The target is the bleomycin resistance protein from Pseudomonas.

Target sequence: MHYNQLVPELNITNLAESLSFYTAILGFEIKYQRTNPDFAFLELNGAQLMLEEIQPDSWLMGELVRPFGRGMNLSIECPDLAAIAANIHASGIALFEELHEAWYATDDGEFGQRQLLVADPDGYLLRLTEEIGKRPLA

Starting nanobody, numbered sequentially along the chain: EVKLVESGGGLVQPGGSLRLSCAASGSISNMYGQGWYRQTPGKQRDLVADIFGGVNPMYGDSVKGRFTISRDNTKNTVYLQMNSLKPEDTAVYYCYGFFIRKGPYWGQGTQVTVSS

Predicted structure:
């Protein structure tokens, strides 16, 4: 199994709830799971995440209060963002930001992507993107 | 504008029960979580219970097994059923609403007093 150079591990409150969100709604694949503690390793389009249920001896910098992960977001390139957006809407989950185009400056132009922002069951903010290409500076 | 209105507090004997309500109204379409904190004088607010990003509740350690949070989505109201109350549960209970992009909003609080 190939592990990326950076793999976030999210401390979560309920693995079953998180797996329902990440797999059924977002389309992540479970690469493996274990118990005691409940844990899953997920992958979508080469992006990798670890989910672990909080235990008394978890590696935490302090008490967690929802939303978890304040001050960060995870940007994840997705292969079919329109389909993911439809799944989110069908599930009744509120979006932080609706699907839209975003363009960012580069050395010789702009890089464009479709994106939406959604929080997971514990409040971890995800920025889901799909690349739409490059354009020259206007 | 957002309004969070608590109700149901009061005086109860040890071992008794209370049910708190928190109704959310106004500009609430971006409310992502709702729940309860409590505060005794001279201490920080402590999490009692919340429902965030869906249906999975979270409880403070001191209330697990005694308190139950539930939500009525049609009324945008959360309820806190408090059973087996103890004197150490005496506090002001604040309704809490987490709003996308804006962070938390608080109700005015309702006093719960557990005393013989």
């Amino acid at each position: 199994m190939h592990y990326n150079q950076l793999v976030p591990e999210l401390n979560i409150t309920n693995l079953a709830e998180s797996l329902s969100f990440y797999t059924a709604i977002l389309g992540f694949e479970i690469k493996y799971q274990r118990t005691n503690p409940d844990f899953a390793f997920l992958e979508l389009n080469g992006a990798q995440l670890m989910l672990e249920e909080i235990q008394p001896d978890s590696w935490l910098m302090g008490e967690l209060v929802r939303p978890f992960g304040r001050g960060m977001n995870l940007s994840i390139e997705c292969p079919d963002l329109a389909a993911i957006a439809a799944n989110i809407h069908a599930s009744g989950i509120a979006l932080f930001e609706e699907l839209h185009e975003a363009w960012y400056a580069t050395d010789d132009g702009e890089f464009g992507q479709r994106q939406l922002l959604v929080a997971d069951p514990d409040g971890y903010l995800l920025r889901l993107t799909e690349e739409i290409g490059k354009r020259p500076l206007a | 504008e957002v309004k969070l209105v608590e109700s149901g507090g009061g005086l109860v004997q040890p071992g008794g029960s209370l049910r708190l309500s928190c109704a959310a109204s106004g500009s609430i379409s971006n409310m992502y979580g709702q729940g309860w904190y409590r505060q005794t004088p001279g201490k920080q607010r402590d999490l009692v219970a919340d429902i965030f990003g869906g249906v999975n509740p979270m409880y403070g350690d001191s209330v697990k097994g005694r308190f139950t949070i539930s939500r009525d989505n049609t009324k945008n109201t959360v309820y806190l059923q408090m059973n087996s109350l103890k004197p150490e549960d005496t506090a002001v209970y604040y309704c809490y609403g987490f709003f996308i992009r804006k962070g938390p909003y608080w109700g005015q609080g309702t006093q719960v007093t557990v005393s013989s």

All structures and binding effects here come from computation rather than measurement.

## Mutant 1: position 101

Leucine goes in place of the binder's Arg101, a CDR3 residue that packs against the target's Phe96 and forms a salt bridge with its Glu97. Predicted binding is weaker, and the starting design remains the reference. The mutant has no reliable pose, so its contacts are unknown, but losing the charge pair is a plausible cause.

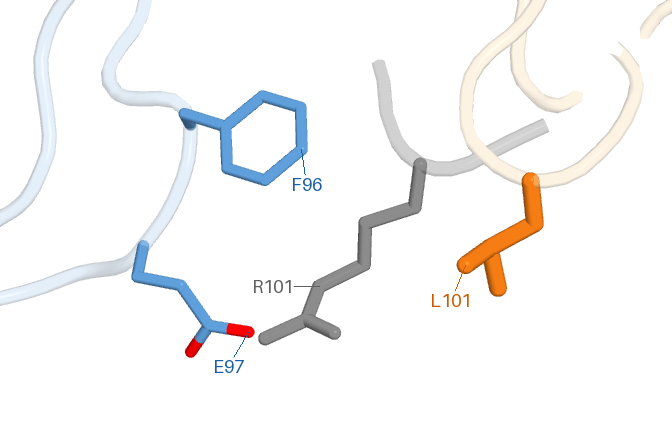
Leucine in place of Arg101 near target Phe96 and Glu97, with the old side chain gray, the new one orange and target residues blue. Dashes in these pictures mark polar contacts in a single prediction; only those that persist from model to model count as bonds in the text.

## Mutant 2: positions 55, 58 and 98

This mutant has phenylalanine in place of Val55 and leucine in place of Met58 in CDR2, plus tyrosine in place of Phe98 in CDR3. The old residues respectively graze the target's Glu17, lie against its Phe68 and rest on its Pro67.

Predicted binding is stronger, and all three mutations enter the reference. Phe55 reaches target Phe21, Ile93, Asp120 and Pro121, Leu58 meets target Thr13 and Arg66, and Tyr98 adds target Arg70 to the Pro67 contact. Covering a largely nonpolar patch with a ring may help, though no single mutation can be credited.

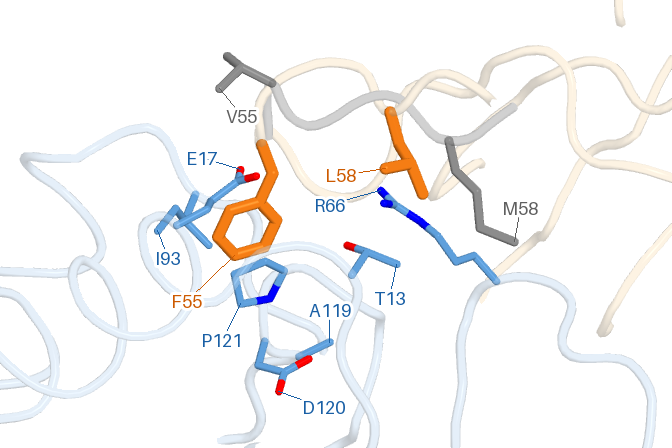
Phenylalanine in place of Val55 and leucine in place of Met58, with target residues including Thr13, Arg66, Ile93 and Pro121.

## Mutant 3: positions 52, 55 and 98

The binder takes tyrosine in place of Phe52 (CDR2), proline in place of Phe55 and tryptophan in place of Tyr98. In the reference, Phe52 touches target Arg66 and Pro67, Phe55 covers the patch around target Ile93, and Tyr98 meets target Pro67 and Arg70.

The result is much weaker predicted binding, and the reference stands. No trustworthy pose emerges. Proline could distort CDR2, or the larger aromatics could crowd the interface, but these effects cannot be separated.

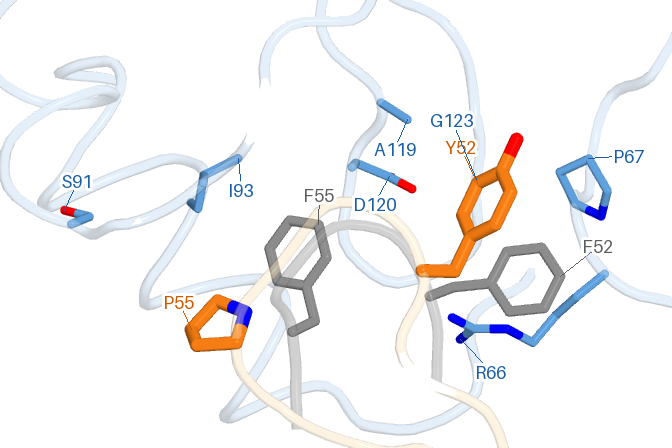
Proline in place of Phe55 and tyrosine in place of Phe52, with target residues including Arg66, Pro67, Ile93 and Asp120.

## Mutant 4: position 56

Serine goes in place of the binder's Asn56, which only brushes the target's Glu17 from CDR2. Predicted binding is about the same, so asparagine stays. Ser56 makes a backbone hydrogen bond to Glu17, which apparently adds little.

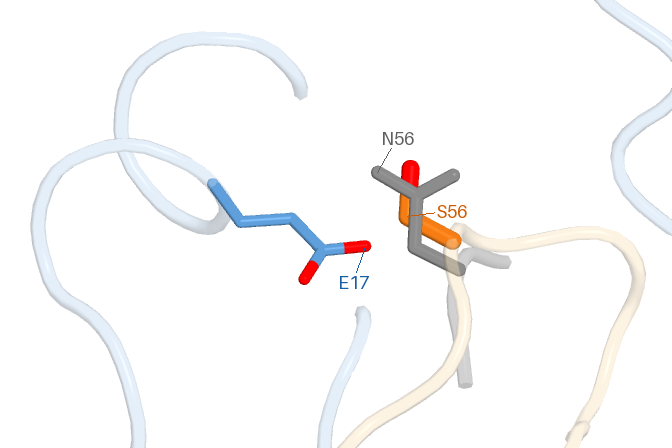
Serine in place of Asn56, beside target Glu17.

## Mutant 5: position 52

Here the binder has leucine in place of Phe52, whose ring lies against target Arg66 and Pro67. This mutant is predicted to bind more strongly and becomes the reference. Leu52 retains only the Arg66 contact, so the contacts do not explain the gain. A smaller nonpolar side chain may simply fit more easily.

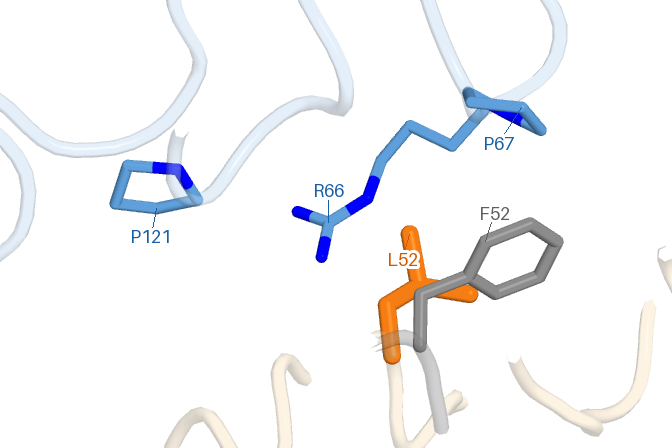
Leucine in place of Phe52, with target Arg66, Pro67 and Pro121.

## Mutant 6: position 50

The mutation is tyrosine in place of Asp50, the CDR2 residue that forms a salt bridge with the target's Arg66. Predicted binding becomes far weaker, and the mutation is dropped.

Tyr50 packs against Arg66 but cannot balance its charge. The binder's Leu52 and Leu58 also lose Arg66, and its Tyr98 loses target Arg70. The bulky ring probably disturbs its neighbors, a cost that new contacts with target Phe96 and Glu17 do not offset.

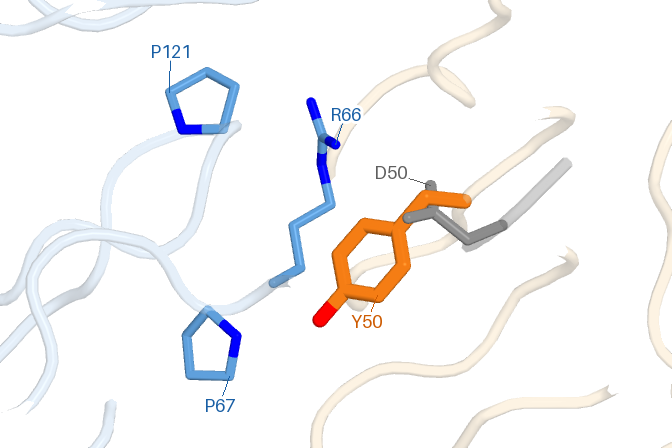
Tyrosine in place of Asp50, with target Arg66, Pro67 and Pro121.

## Mutant 7: positions 55, 56 and 104

This mutant combines leucine in place of Phe55, aspartate in place of Asn56 and phenylalanine in place of Pro104 (CDR3). Beforehand, Phe55 spans target Phe21, Ile93, Asp120 and Pro121, Asn56 grazes target Glu17, and Pro104 touches target Arg70.

Together they give weaker predicted binding, and none is kept. Leu55 holds only Pro121, Asp56 puts a negative charge near Glu17, and Phe104 meets target Val65 as well as Arg70. Reduced packing at position 55 is a reasonable suspect, though not an isolated one.

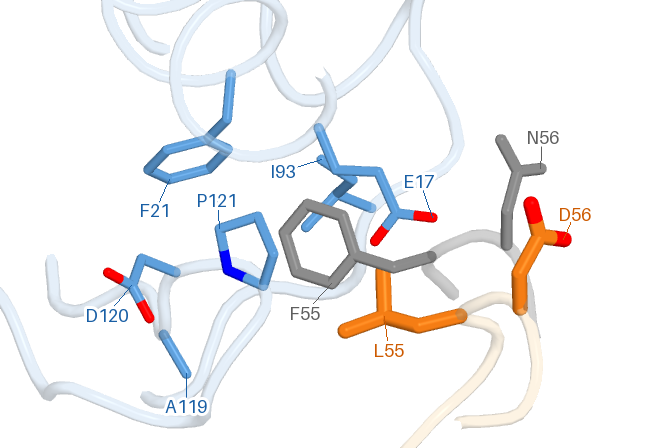
Leucine in place of Phe55 and aspartate in place of Asn56, with target residues including Glu17, Phe21, Ile93 and Pro121.

## Mutant 8: position 33

Valine goes in place of Gly33, a CDR1 residue with no lasting target contact. Binding is predicted to be stronger, and Val33 joins the reference.

The valine only skims target Arg66 and Pro67. The binder's Tyr32 gains contact with target Phe96 while its Arg101 loses it, and its Tyr37 gives up a hydrogen bond to the Arg66 backbone. These exchanges offer no clear explanation, but valine may steady the loop.

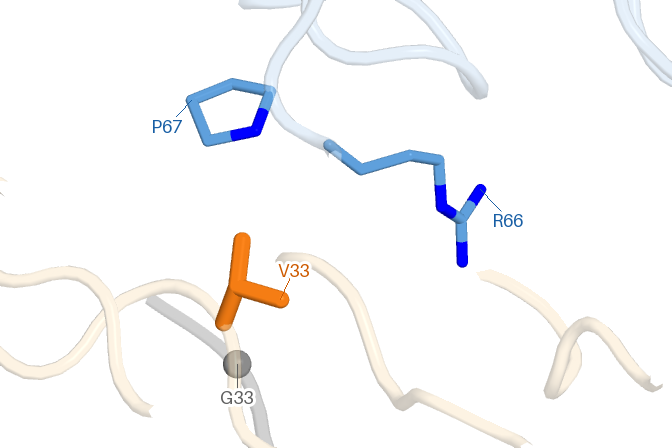
Valine in place of Gly33, near target Arg66 and Pro67.

## Mutant 9: position 56

The binder receives phenylalanine in place of Asn56, which now makes a backbone hydrogen bond to target Glu17. Predicted binding hardly changes, and the reference keeps asparagine.

Phe56 packs against target Glu17, Phe21, Ile93 and Pro121 and makes a backbone hydrogen bond to target Arg66. However, the binder's Phe55 loses Phe21, Asp120 and Pro121. The two rings seem to compete for one patch.

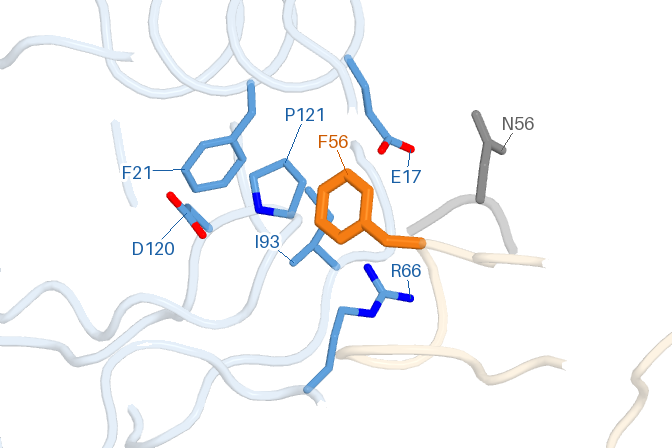
Phenylalanine in place of Asn56, with target residues including Glu17, Phe21, Ile93 and Pro121.

## Mutant 10: position 54

Isoleucine goes in place of Gly54, which makes only slight contact with the target's Gly92 from CDR2. Stronger predicted binding makes this mutant the reference.

Ile54 packs against target Gly92 and Ile93. The binder's Leu52 gains target Pro121 and Asp122, and its Phe55 gains target Glu17. The added packing probably outweighs a lost backbone hydrogen bond between binder Gly53 and target Ala94.

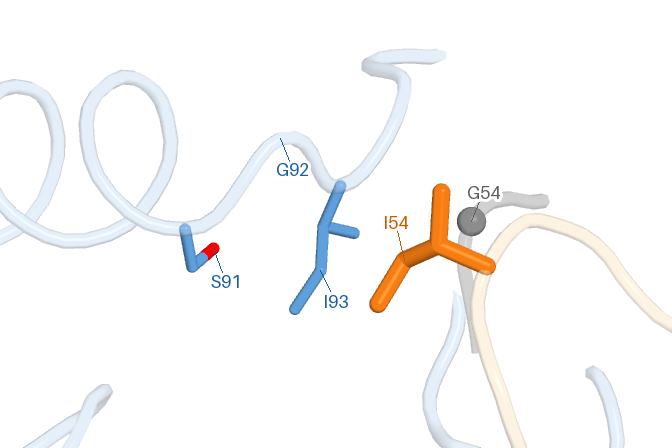
Isoleucine in place of Gly54, with target Ser91, Gly92 and Ile93.

## Mutant 11: position 98

This mutant carries leucine in place of the binder's Tyr98, which lies against target Pro67 and Arg70. Predicted binding is weaker, so tyrosine stays. Leu98 keeps Pro67 but loses Arg70, and contacts elsewhere shift. Tyrosine's longer reach and flat ring probably suit the arginine better.

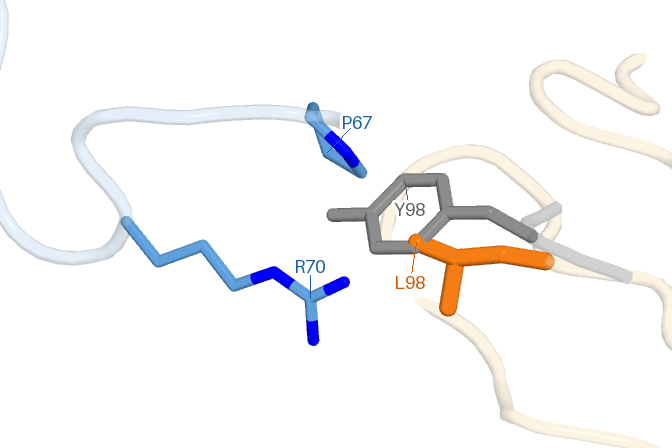
Leucine in place of Tyr98, with target Pro67 and Arg70.

## Mutant 12: positions 55, 96 and 100

The mutations are arginine in place of Phe55 and, in CDR3, leucine in place of Tyr96 and valine in place of Ile100. Phe55 covers the patch around target Phe21 and Ile93. The binder's Tyr96 packs against target Val65 and hydrogen-bonds to target Arg70 and the Arg66 backbone, while Ile100 touches the target's Phe96.

Predicted binding is much weaker, and the reference is unchanged. Arg55 finds no stable contact, Leu96 just brushes Val65, and Val100 still meets Phe96. Losing both aromatics is the likely cause, with the share of each unknown.

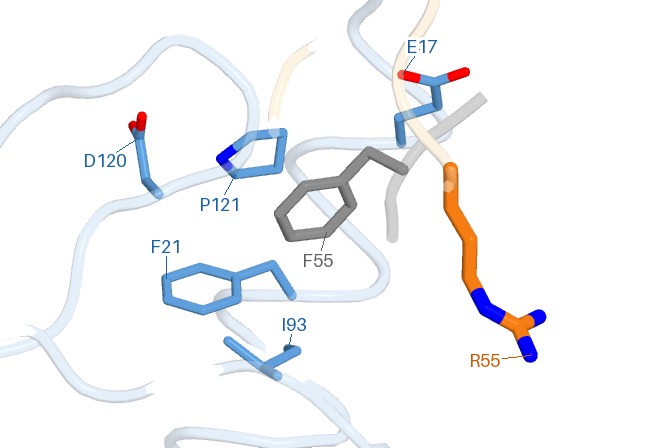
Arginine in place of Phe55, with target Glu17, Phe21, Ile93, Asp120 and Pro121.

## Mutant 13: position 100

The only mutation is valine in place of Ile100, which rests on the target's Phe96. Predicted binding holds level, and isoleucine is retained. Val100 preserves the contact, suggesting that either branched side chain will do and that the previous mutant's loss arose mainly at positions 55 and 96.

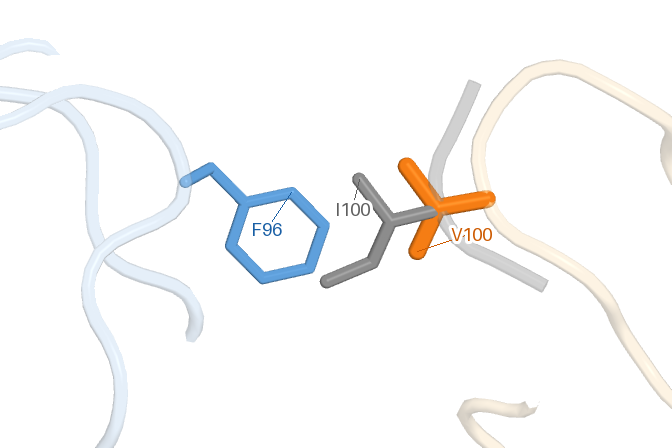
Valine in place of Ile100, beside target Phe96.

## Mutant 14: position 50

Serine goes in place of the binder's Asp50, the salt-bridge partner of target Arg66. The prediction is weaker binding, so aspartate stays. Ser50 hydrogen-bonds to Arg66 but has no charge. Since both a small and a bulky neutral residue fall short, the charge itself probably matters.

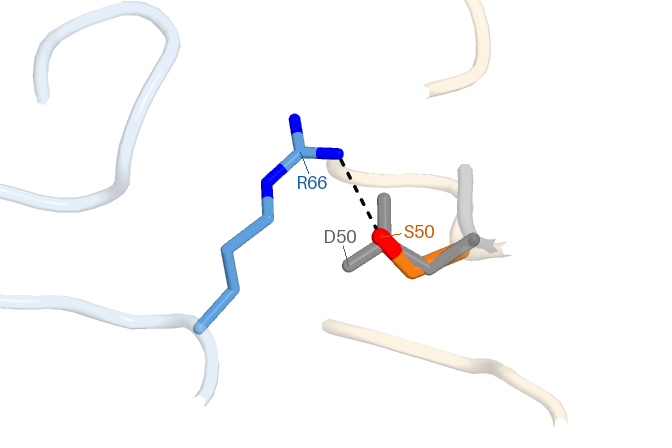
Serine in place of Asp50, beside target Arg66.

## Mutant 15: position 56

The binder has glutamate in place of Asn56, which packs against target Glu17 and makes a backbone hydrogen bond to it. Predicted binding is essentially unchanged, and the reference stands. Glu56 keeps both contacts, perhaps because a backbone bond depends little on the side chain. This tolerance also cautions against blaming charge alone in mutant 7.

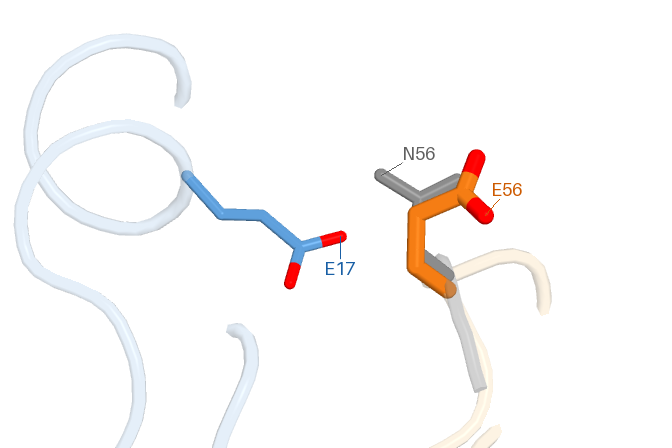
Glutamate in place of Asn56, beside target Glu17.

## Mutant 16: position 96

Glycine goes in place of the binder's Tyr96, which touches target Val65 and hydrogen-bonds to target Arg70 and the Arg66 backbone. Weaker predicted binding leaves the reference as it is. Gly96 makes no sustained contact, and binder Tyr37 also loses Val65. Tyrosine probably supplies both packing and polar bonds here, a combination that glycine and leucine lack.

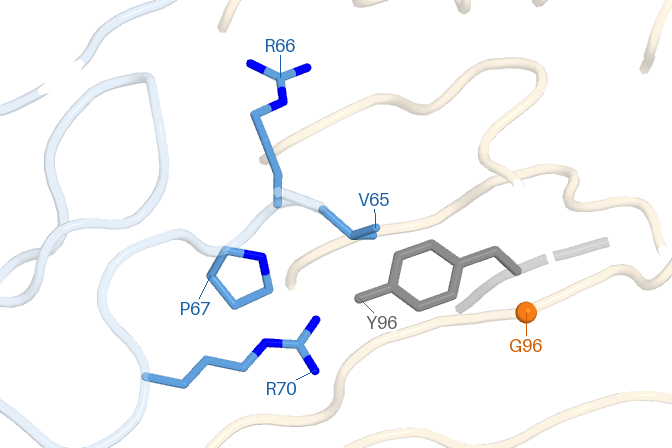
Glycine in place of Tyr96, with target Val65, Arg66, Pro67 and Arg70.

## The final design

The best design is mutant 10, which carries Val33, Leu52, Ile54, Phe55, Leu58 and Tyr98. Its predicted binding is much stronger than that of the starting nanobody, and its interface is modelled with confidence.

Final sequence: EVKLVESGGGLVQPGGSLRLSCAASGSISNMYVQGWYRQTPGKQRDLVADILGIFNPLYGDSVKGRFTISRDNTKNTVYLQMNSLKPEDTAVYYCYGYFIRKGPYWGQGTQVTVSS

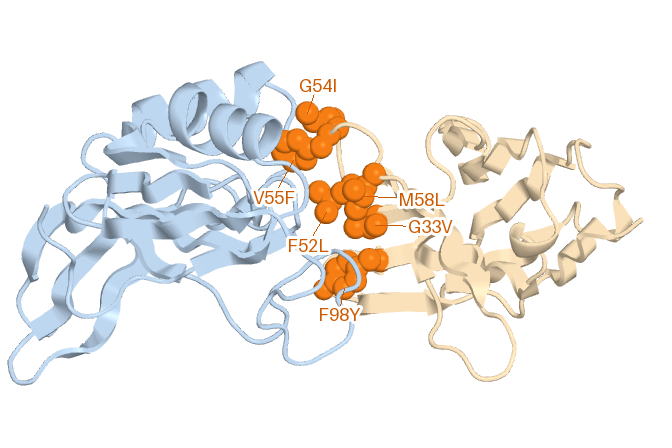
The whole final complex, with the target pale blue, the binder pale orange and side chains that differ from the start as orange spheres.

## What the predictions favor

Along the target's loop from Glu63 to Arg70, the predictions favor a negative charge at binder position 50, facing Arg66, and tyrosines at binder positions 96 and 98, reaching Val65, Pro67 and Arg70. The binder's Arg45 also pairs with Glu63, although its contribution is untested.

Around the target's Phe21, Gly92, Ile93 and Pro121, they favor nonpolar CDR2 side chains: leucine at 52, isoleucine at 54 and phenylalanine at 55, a ring only ever changed alongside other mutations. Elsewhere on the binder, they favor valine over glycine at 33, isoleucine or valine at 100 against target Phe96, and arginine at 101 opposite target Glu97. Binder position 56 accepts varied side chains without gain.

The changes to avoid are neutralizing the binder's Asp50 or Arg101, shrinking its Tyr96 or Tyr98 and, less certainly, giving up the ring of its Phe55.